Interviewer: The target is a DUF1987 domain-containing protein from a Bacteroidota bacterium.

Target sequence: MEKAIYFDATEDTPKVVLDKEKMKFEISGRSLPEDAEKFYETALNWMRNYANEPSSFTDFNINLEYFNSGSVKQVLKILITLEKVVKNGGKVSITWFYNQDDELMEIKGQEIKSILKIPFHLKIIE

Starting nanobody, numbered sequentially along the chain: QVQLQESGGGLVQPGGSLRLSCAASGTTISGIVYGWYRQAPGKERELVASILSDGITFYAESVEGRFTISRDNVKNTLYLQMNSLKPEDTAMYYCRDFSSGSWGQGTQVTVSS

Designer: Every structure and effect here is a prediction, and none rests on a binding measurement.

Interviewer: The first candidate is V33→F/I56→D. The binder's V33 in CDR1 lies against target E111 and I115, and its I56 in CDR2 against S69, V72 and K73. Does binding get worse or better?

Designer: Much worse, most likely. No reliable complex emerges. Aspartate may be too polar to sit against target V72, or phenylalanine too bulky for position 33.

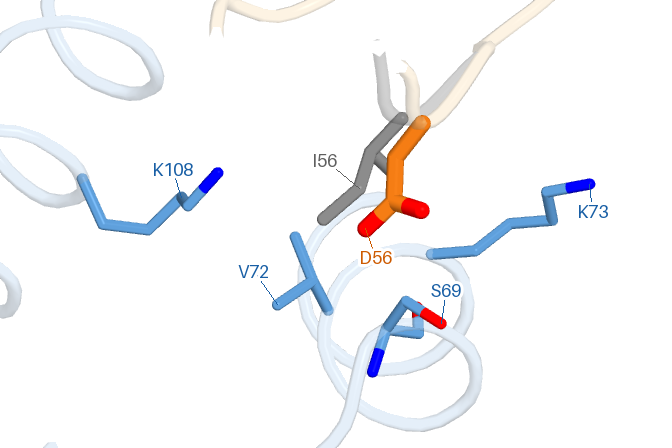
I56→D near target S69, V72, K73 and K108, with the old side chain gray, the new one orange and target residues blue. Here and below, any dashes link polar atoms that lie close in one sampled model; only those that persist from model to model count as bonds in the text.

Interviewer: In CDR2, L52 grazes target V72, K108, E111 and I115, while F58 rests on L76, K77 and I80. Characterise the outcome of L52→N/F58→P.

Designer: Severely impaired binding is predicted, with no dependable placement on the target. Both replacements remove hydrophobic surface, and proline could also distort the backbone.

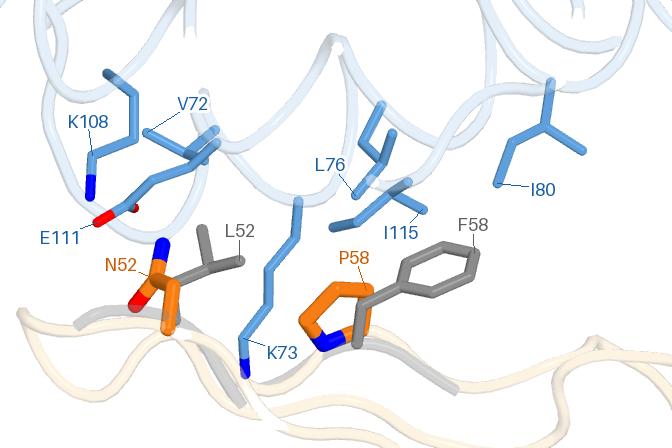
F58→P/L52→N overlaid on the parent's pose, near target V72, L76, I80 and I115.

Interviewer: L52→W/D54→N/R96→N replaces that leucine again, along with CDR2's D54, which forms a salt bridge with target K108, and CDR3's R96, which brushes S114. What do you expect?

Designer: Probably greatly diminished binding. The binding mode becomes uncertain. Asparagine resembles aspartate in shape but lacks the charge for a salt bridge, and tryptophan may crowd position 52.

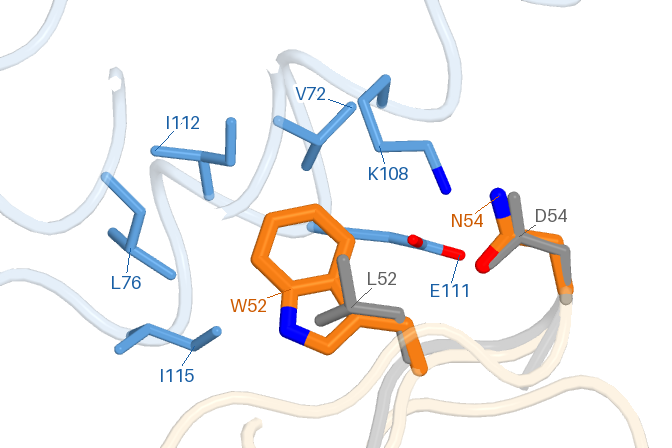
L52→W/D54→N overlaid on the parent's pose, near target V72, K108, E111 and I115.

Interviewer: CDR2's S53 hydrogen-bonds to target E111, T57 skims K73, and CDR3's F98 lies on S114 and I115. Is S53→D/T57→A/F98→G affinity-enhancing, reducing or neutral?

Designer: Strongly affinity-reducing, by prediction, and no convincing pose remains. Aspartate would swap a hydrogen-bond donor for a negative charge that repels E111. Glycine also leaves no side chain to cover I115, so the cause may be shared.

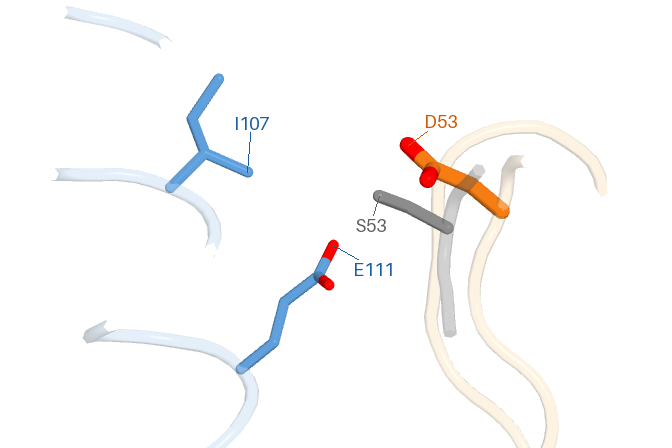
S53→D overlaid on the parent's pose, near target I107 and E111.

Interviewer: L52→V/D54→S/F58→L changes the lightly touching leucine, the partner of target K108 and the ring over L76 and I80. How well does this candidate bind?

Designer: Probably far less well than before; it finds no settled position. Valine and leucine are still hydrophobic but may be too small here, and serine gives up the salt bridge.

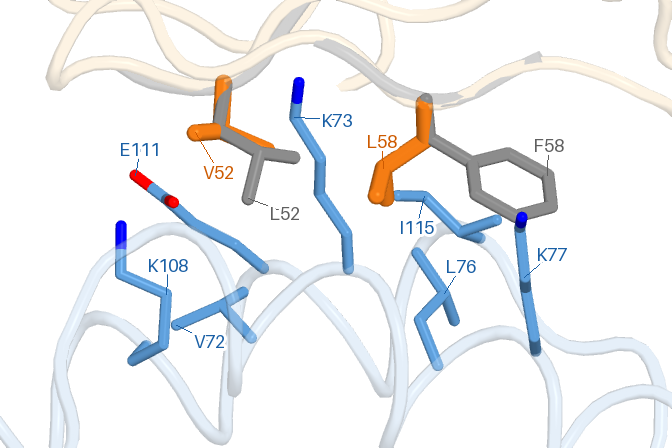
F58→L/L52→V overlaid on the parent's pose, near target V72, L76, K77 and I115.

Interviewer: CDR2's S50 just reaches target I115, which L52 also grazes, and D54 pairs with K108. Is binding worse or better with S50→G/L52→T/D54→Y?

Designer: Far worse, most likely, with no trustworthy complex. Trimming two side chains could leave a gap beside I115, while tyrosine offers K108 no opposite charge.

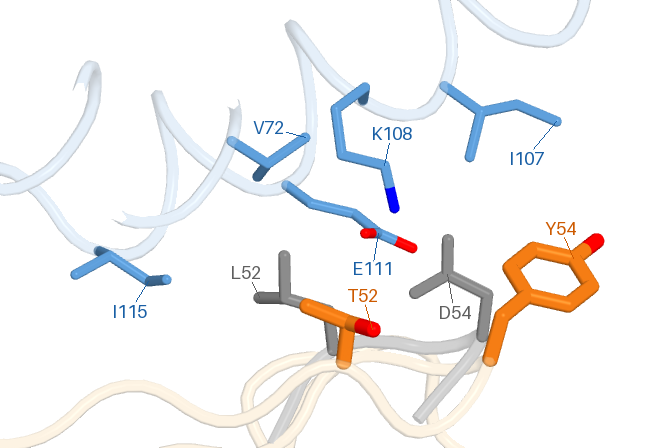
D54→Y/L52→T overlaid on the parent's pose, near target V72, I107, K108 and E111.

Interviewer: I56→Y/F98→Y puts tyrosines where the binder meets target S69, V72 and K73, and S114 and I115. How would you characterise it?

Designer: Heavily impaired binding is expected, and the pose is unresolved. Position 98 gains only a hydroxyl, whereas 56 trades a compact branched chain for a long ring. I suspect the latter, but the two aren't separated.

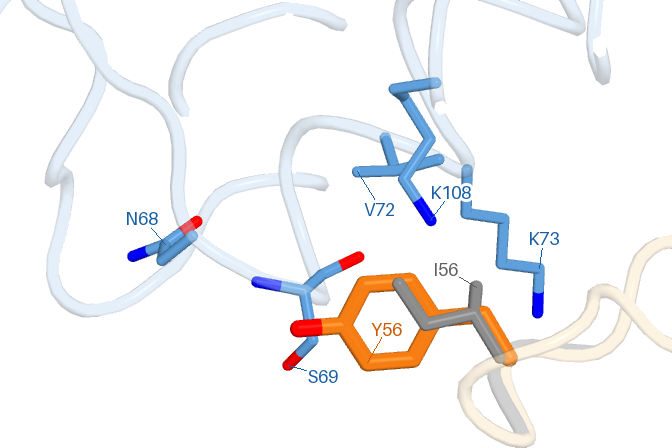
I56→Y near target N68, S69, V72, K73 and K108.

Interviewer: I32 in CDR1 and S99 and G101 in CDR3 have no lasting contact with the target. What is expected of I32→K/S99→N/G101→K?

Designer: Probably unchanged binding. The new residues make no lasting contact either, which may be why two added charges matter so little. The starting design remains the parent sequence.

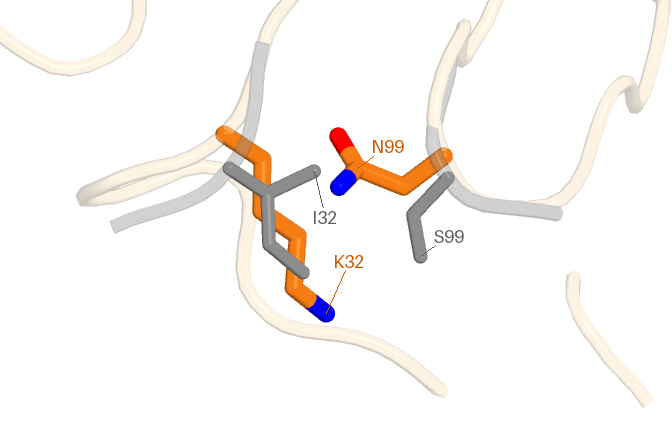
I32→K/S99→N, with no target residue close enough to draw.

Interviewer: V33→L/I56→F enlarges the residue against target E111 and I115 and the one against S69, V72 and K73. Which affinity category does it fall into?

Designer: Affinity-reducing, according to the prediction. L33 keeps both neighbours, but F56 holds only S69 and V72. Elsewhere, binder L52 settles against K108 and E64 forms a salt bridge with K73, yet these gains don't compensate. The larger side chains may fit less snugly.

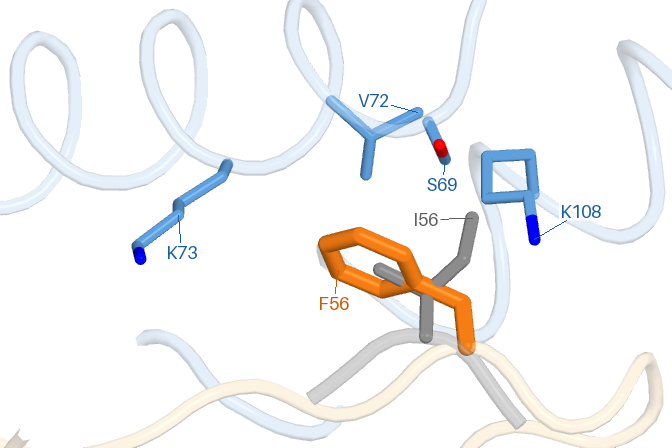
I56→F near target S69, V72, K73 and K108.

Interviewer: I56→P/F58→W/F98→Y alters the binder's packing against target V72, L76 and I115, respectively, and their neighbours. How well does it bind?

Designer: Probably much less well than before, as no credible arrangement appears. Proline may bend CDR2, and tryptophan may be oversized. Tyrosine at 98 again comes with other replacements, so its own effect is unknown.

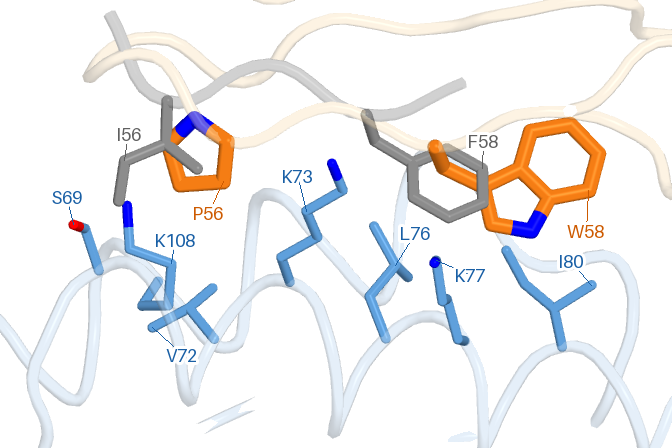
F58→W/I56→P near target S69, V72, K73, L76, K77 and I80.

Interviewer: With F58 on target L76, K77 and I80, and F98 on S114 and I115, does F58→Y/F98→Q make binding worse or better?

Designer: Better, most likely, and this becomes the parent sequence. Y58 keeps all three neighbours, Q98 lies on I115, and the binder's framework E64 gains a salt bridge with K73. Tyrosine plausibly preserves the ring's fit while adding a polar tip suited to a lysine-rich surface. Either replacement could be responsible, but position 98 evidently need not be aromatic.

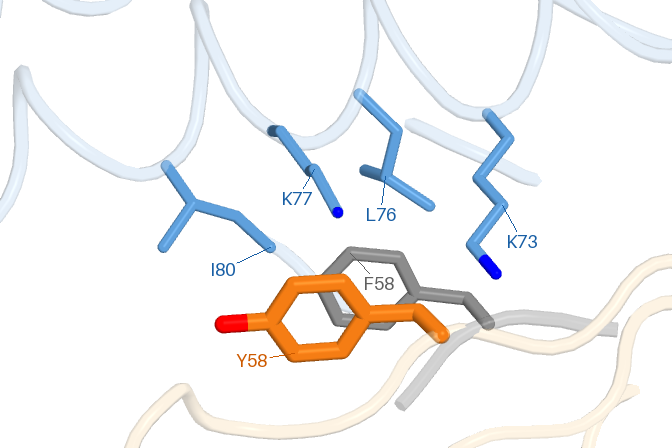
F58→Y near target K73, L76, K77 and I80.

Interviewer: In this parent, V33 touches target E111, D54 pairs with K108 and Q98 touches I115. Characterise V33→F/D54→Y/Q98→V.

Designer: Badly impaired binding is predicted, without a reliable pose. The first two replacements both appeared in earlier candidates that fared similarly, which suggests crowding at 33 or a cost for losing the salt bridge.

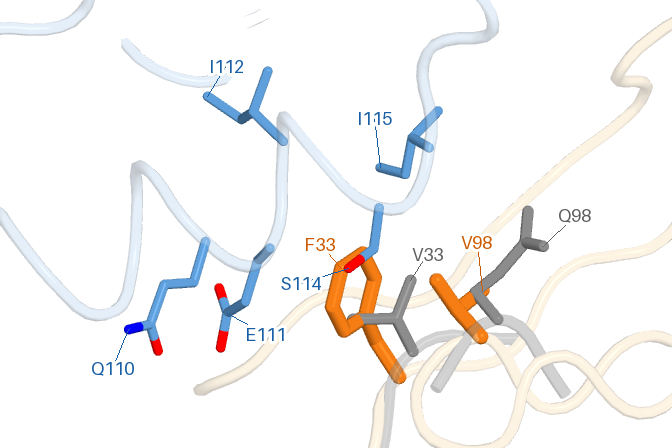
V33→F/Q98→V near target Q110, E111, I112, S114 and I115.

Interviewer: L52 still only grazes target V72, K108, E111 and I115, and R96 brushes S114. What is the expected outcome of L52→F/R96→Q?

Designer: Probably diminished binding. F52 presses on all four residues and reaches L76 and I112, and the backbone of binder S53 gains a hydrogen bond to E111. Q96 loses touch with the target. The added contacts don't explain the decline; perhaps the ring is strained, or the arginine matters more than it appears to.

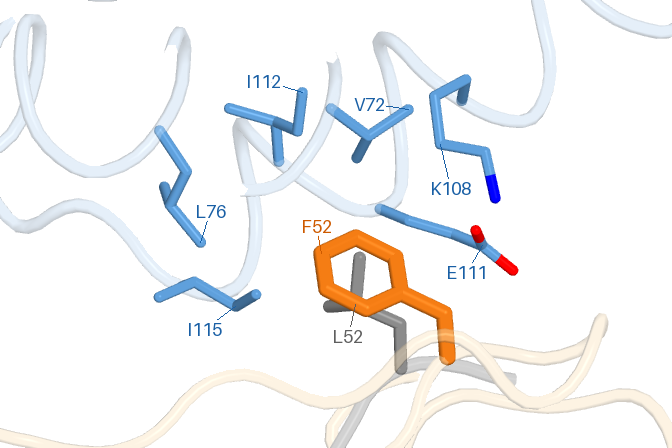
L52→F near target V72, L76, K108, E111, I112 and I115.

Interviewer: L52→W/R96→Y puts aromatics at those same two lightly touching positions. How do you categorise it?

Designer: As sharply affinity-reducing in the model, with no clear binding mode. Tryptophan may exceed the room between the target's helices, though the arginine is again lost too.

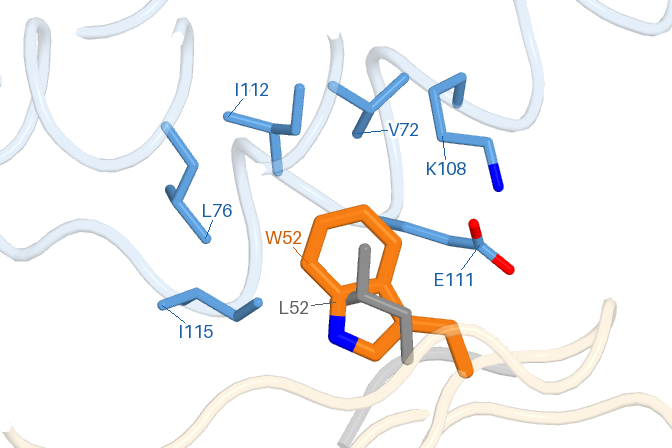
L52→W near target V72, L76, K108, E111, I112 and I115.

Interviewer: CDR1's I29 makes no consistent target contact, and S50 just reaches target I115. After I29→V/S50→T, how well does the nanobody bind?

Designer: Probably better than before, so both are carried forward. V29 stays off the target, while T50 now sits against I115. Threonine keeps the hydroxyl and adds a methyl that may fill a small gap, although an indirect effect of V29 is possible.

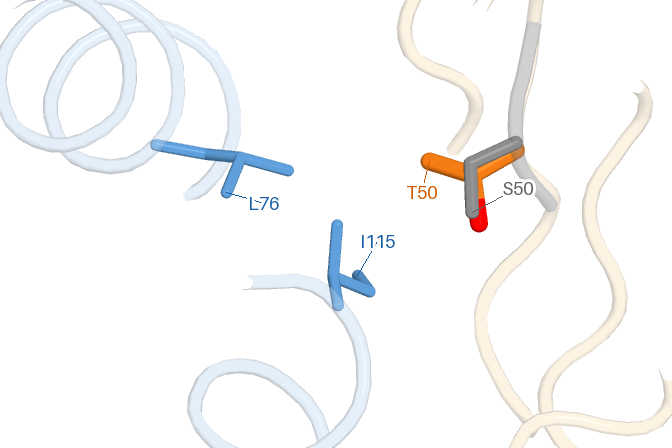
S50→T near target L76 and I115.

Interviewer: I32 and Y34 in CDR1 and S99 in CDR3 have no persistent target contacts. Does binding get worse or better with I32→K/Y34→L/S99→K?

Designer: Better, most likely, and all three join the parent sequence. K32 and L34 stay off the target, but K99 lies against E111. The backbone of binder S53 also hydrogen-bonds to E111, and Q98 rests on I115. Lysine has a reach that serine and the earlier asparagine lack, and its charge should suit glutamate, though no salt bridge is predicted. The CDR1 replacements could also help by reshaping the loop.

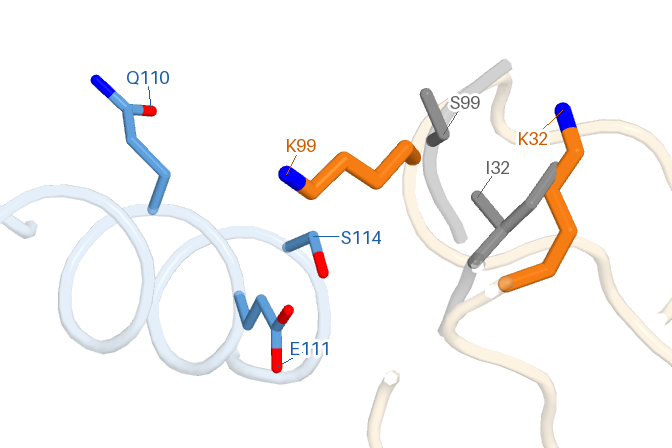
S99→K/I32→K near target Q110, E111 and S114.

Interviewer: L52→S/Y58→L replaces the leucine grazing target V72, K108, E111 and I115 and the ring on L76, K77 and I80. Characterise the outcome.

Designer: Greatly impaired binding is predicted, with no well-defined complex. As before, shrinking both positions probably removes too much hydrophobic surface. The parent sequence stays.

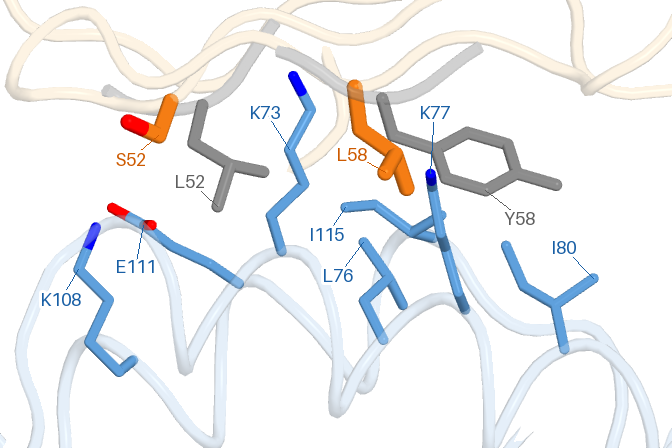
Y58→L/L52→S overlaid on the parent's pose, near target L76, K77, I80 and I115.

Interviewer: Which design comes out best overall?

Designer: The one carrying I29→V/I32→K/Y34→L/S50→T/F58→Y/F98→Q/S99→K. It is predicted to bind far better than the start, with a confidently modelled interface.

Final sequence: QVQLQESGGGLVQPGGSLRLSCAASGTTVSGKVLGWYRQAPGKERELVATILSDGITYYAESVEGRFTISRDNVKNTLYLQMNSLKPEDTAMYYCRDQKSGSWGQGTQVTVSS

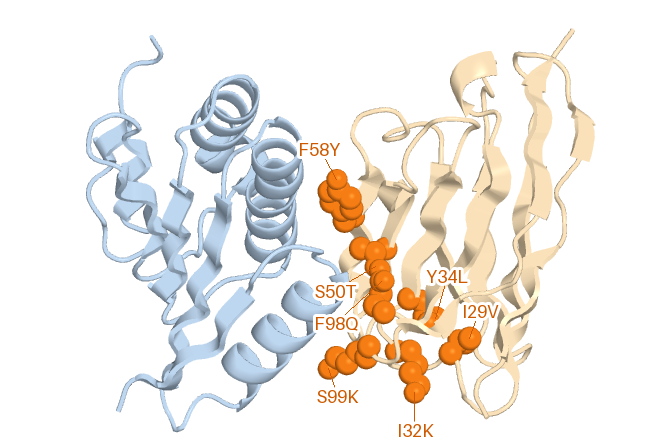
The whole final complex, with the target pale blue, the binder pale orange and side chains that differ from the start as orange spheres.

Interviewer: What does this target want from a binder?

Designer: The predictions favor close-fitting cover for a mostly helical surface, led by CDR2. That means a branched hydrophobic I56 against target S69, V72 and K73, a single aromatic ring such as Y58 over L76, K77 and I80, and modestly sized V33 and T50 against I115. Leucine stays at 52 despite its light contact, since every candidate replacing it fares worse.

Around that packing, they favor complementary polar groups. Binder D54 pairs with target K108, despite lying near the like-charged E111, and framework E61 and E64 pair with R48 and K77. S53 hydrogen-bonds to E111, with K99 alongside. R96 hydrogen-bonds to the backbone of S114, and Q98 covers S114 and I115.

They argue against aromatics at 33, 52 and 56, proline at 56 or 58, shrinking 52 and 58, an acid at 53, and losing the charge at 54. Because every candidate combines replacements, these preferences are inferred from patterns rather than established singly.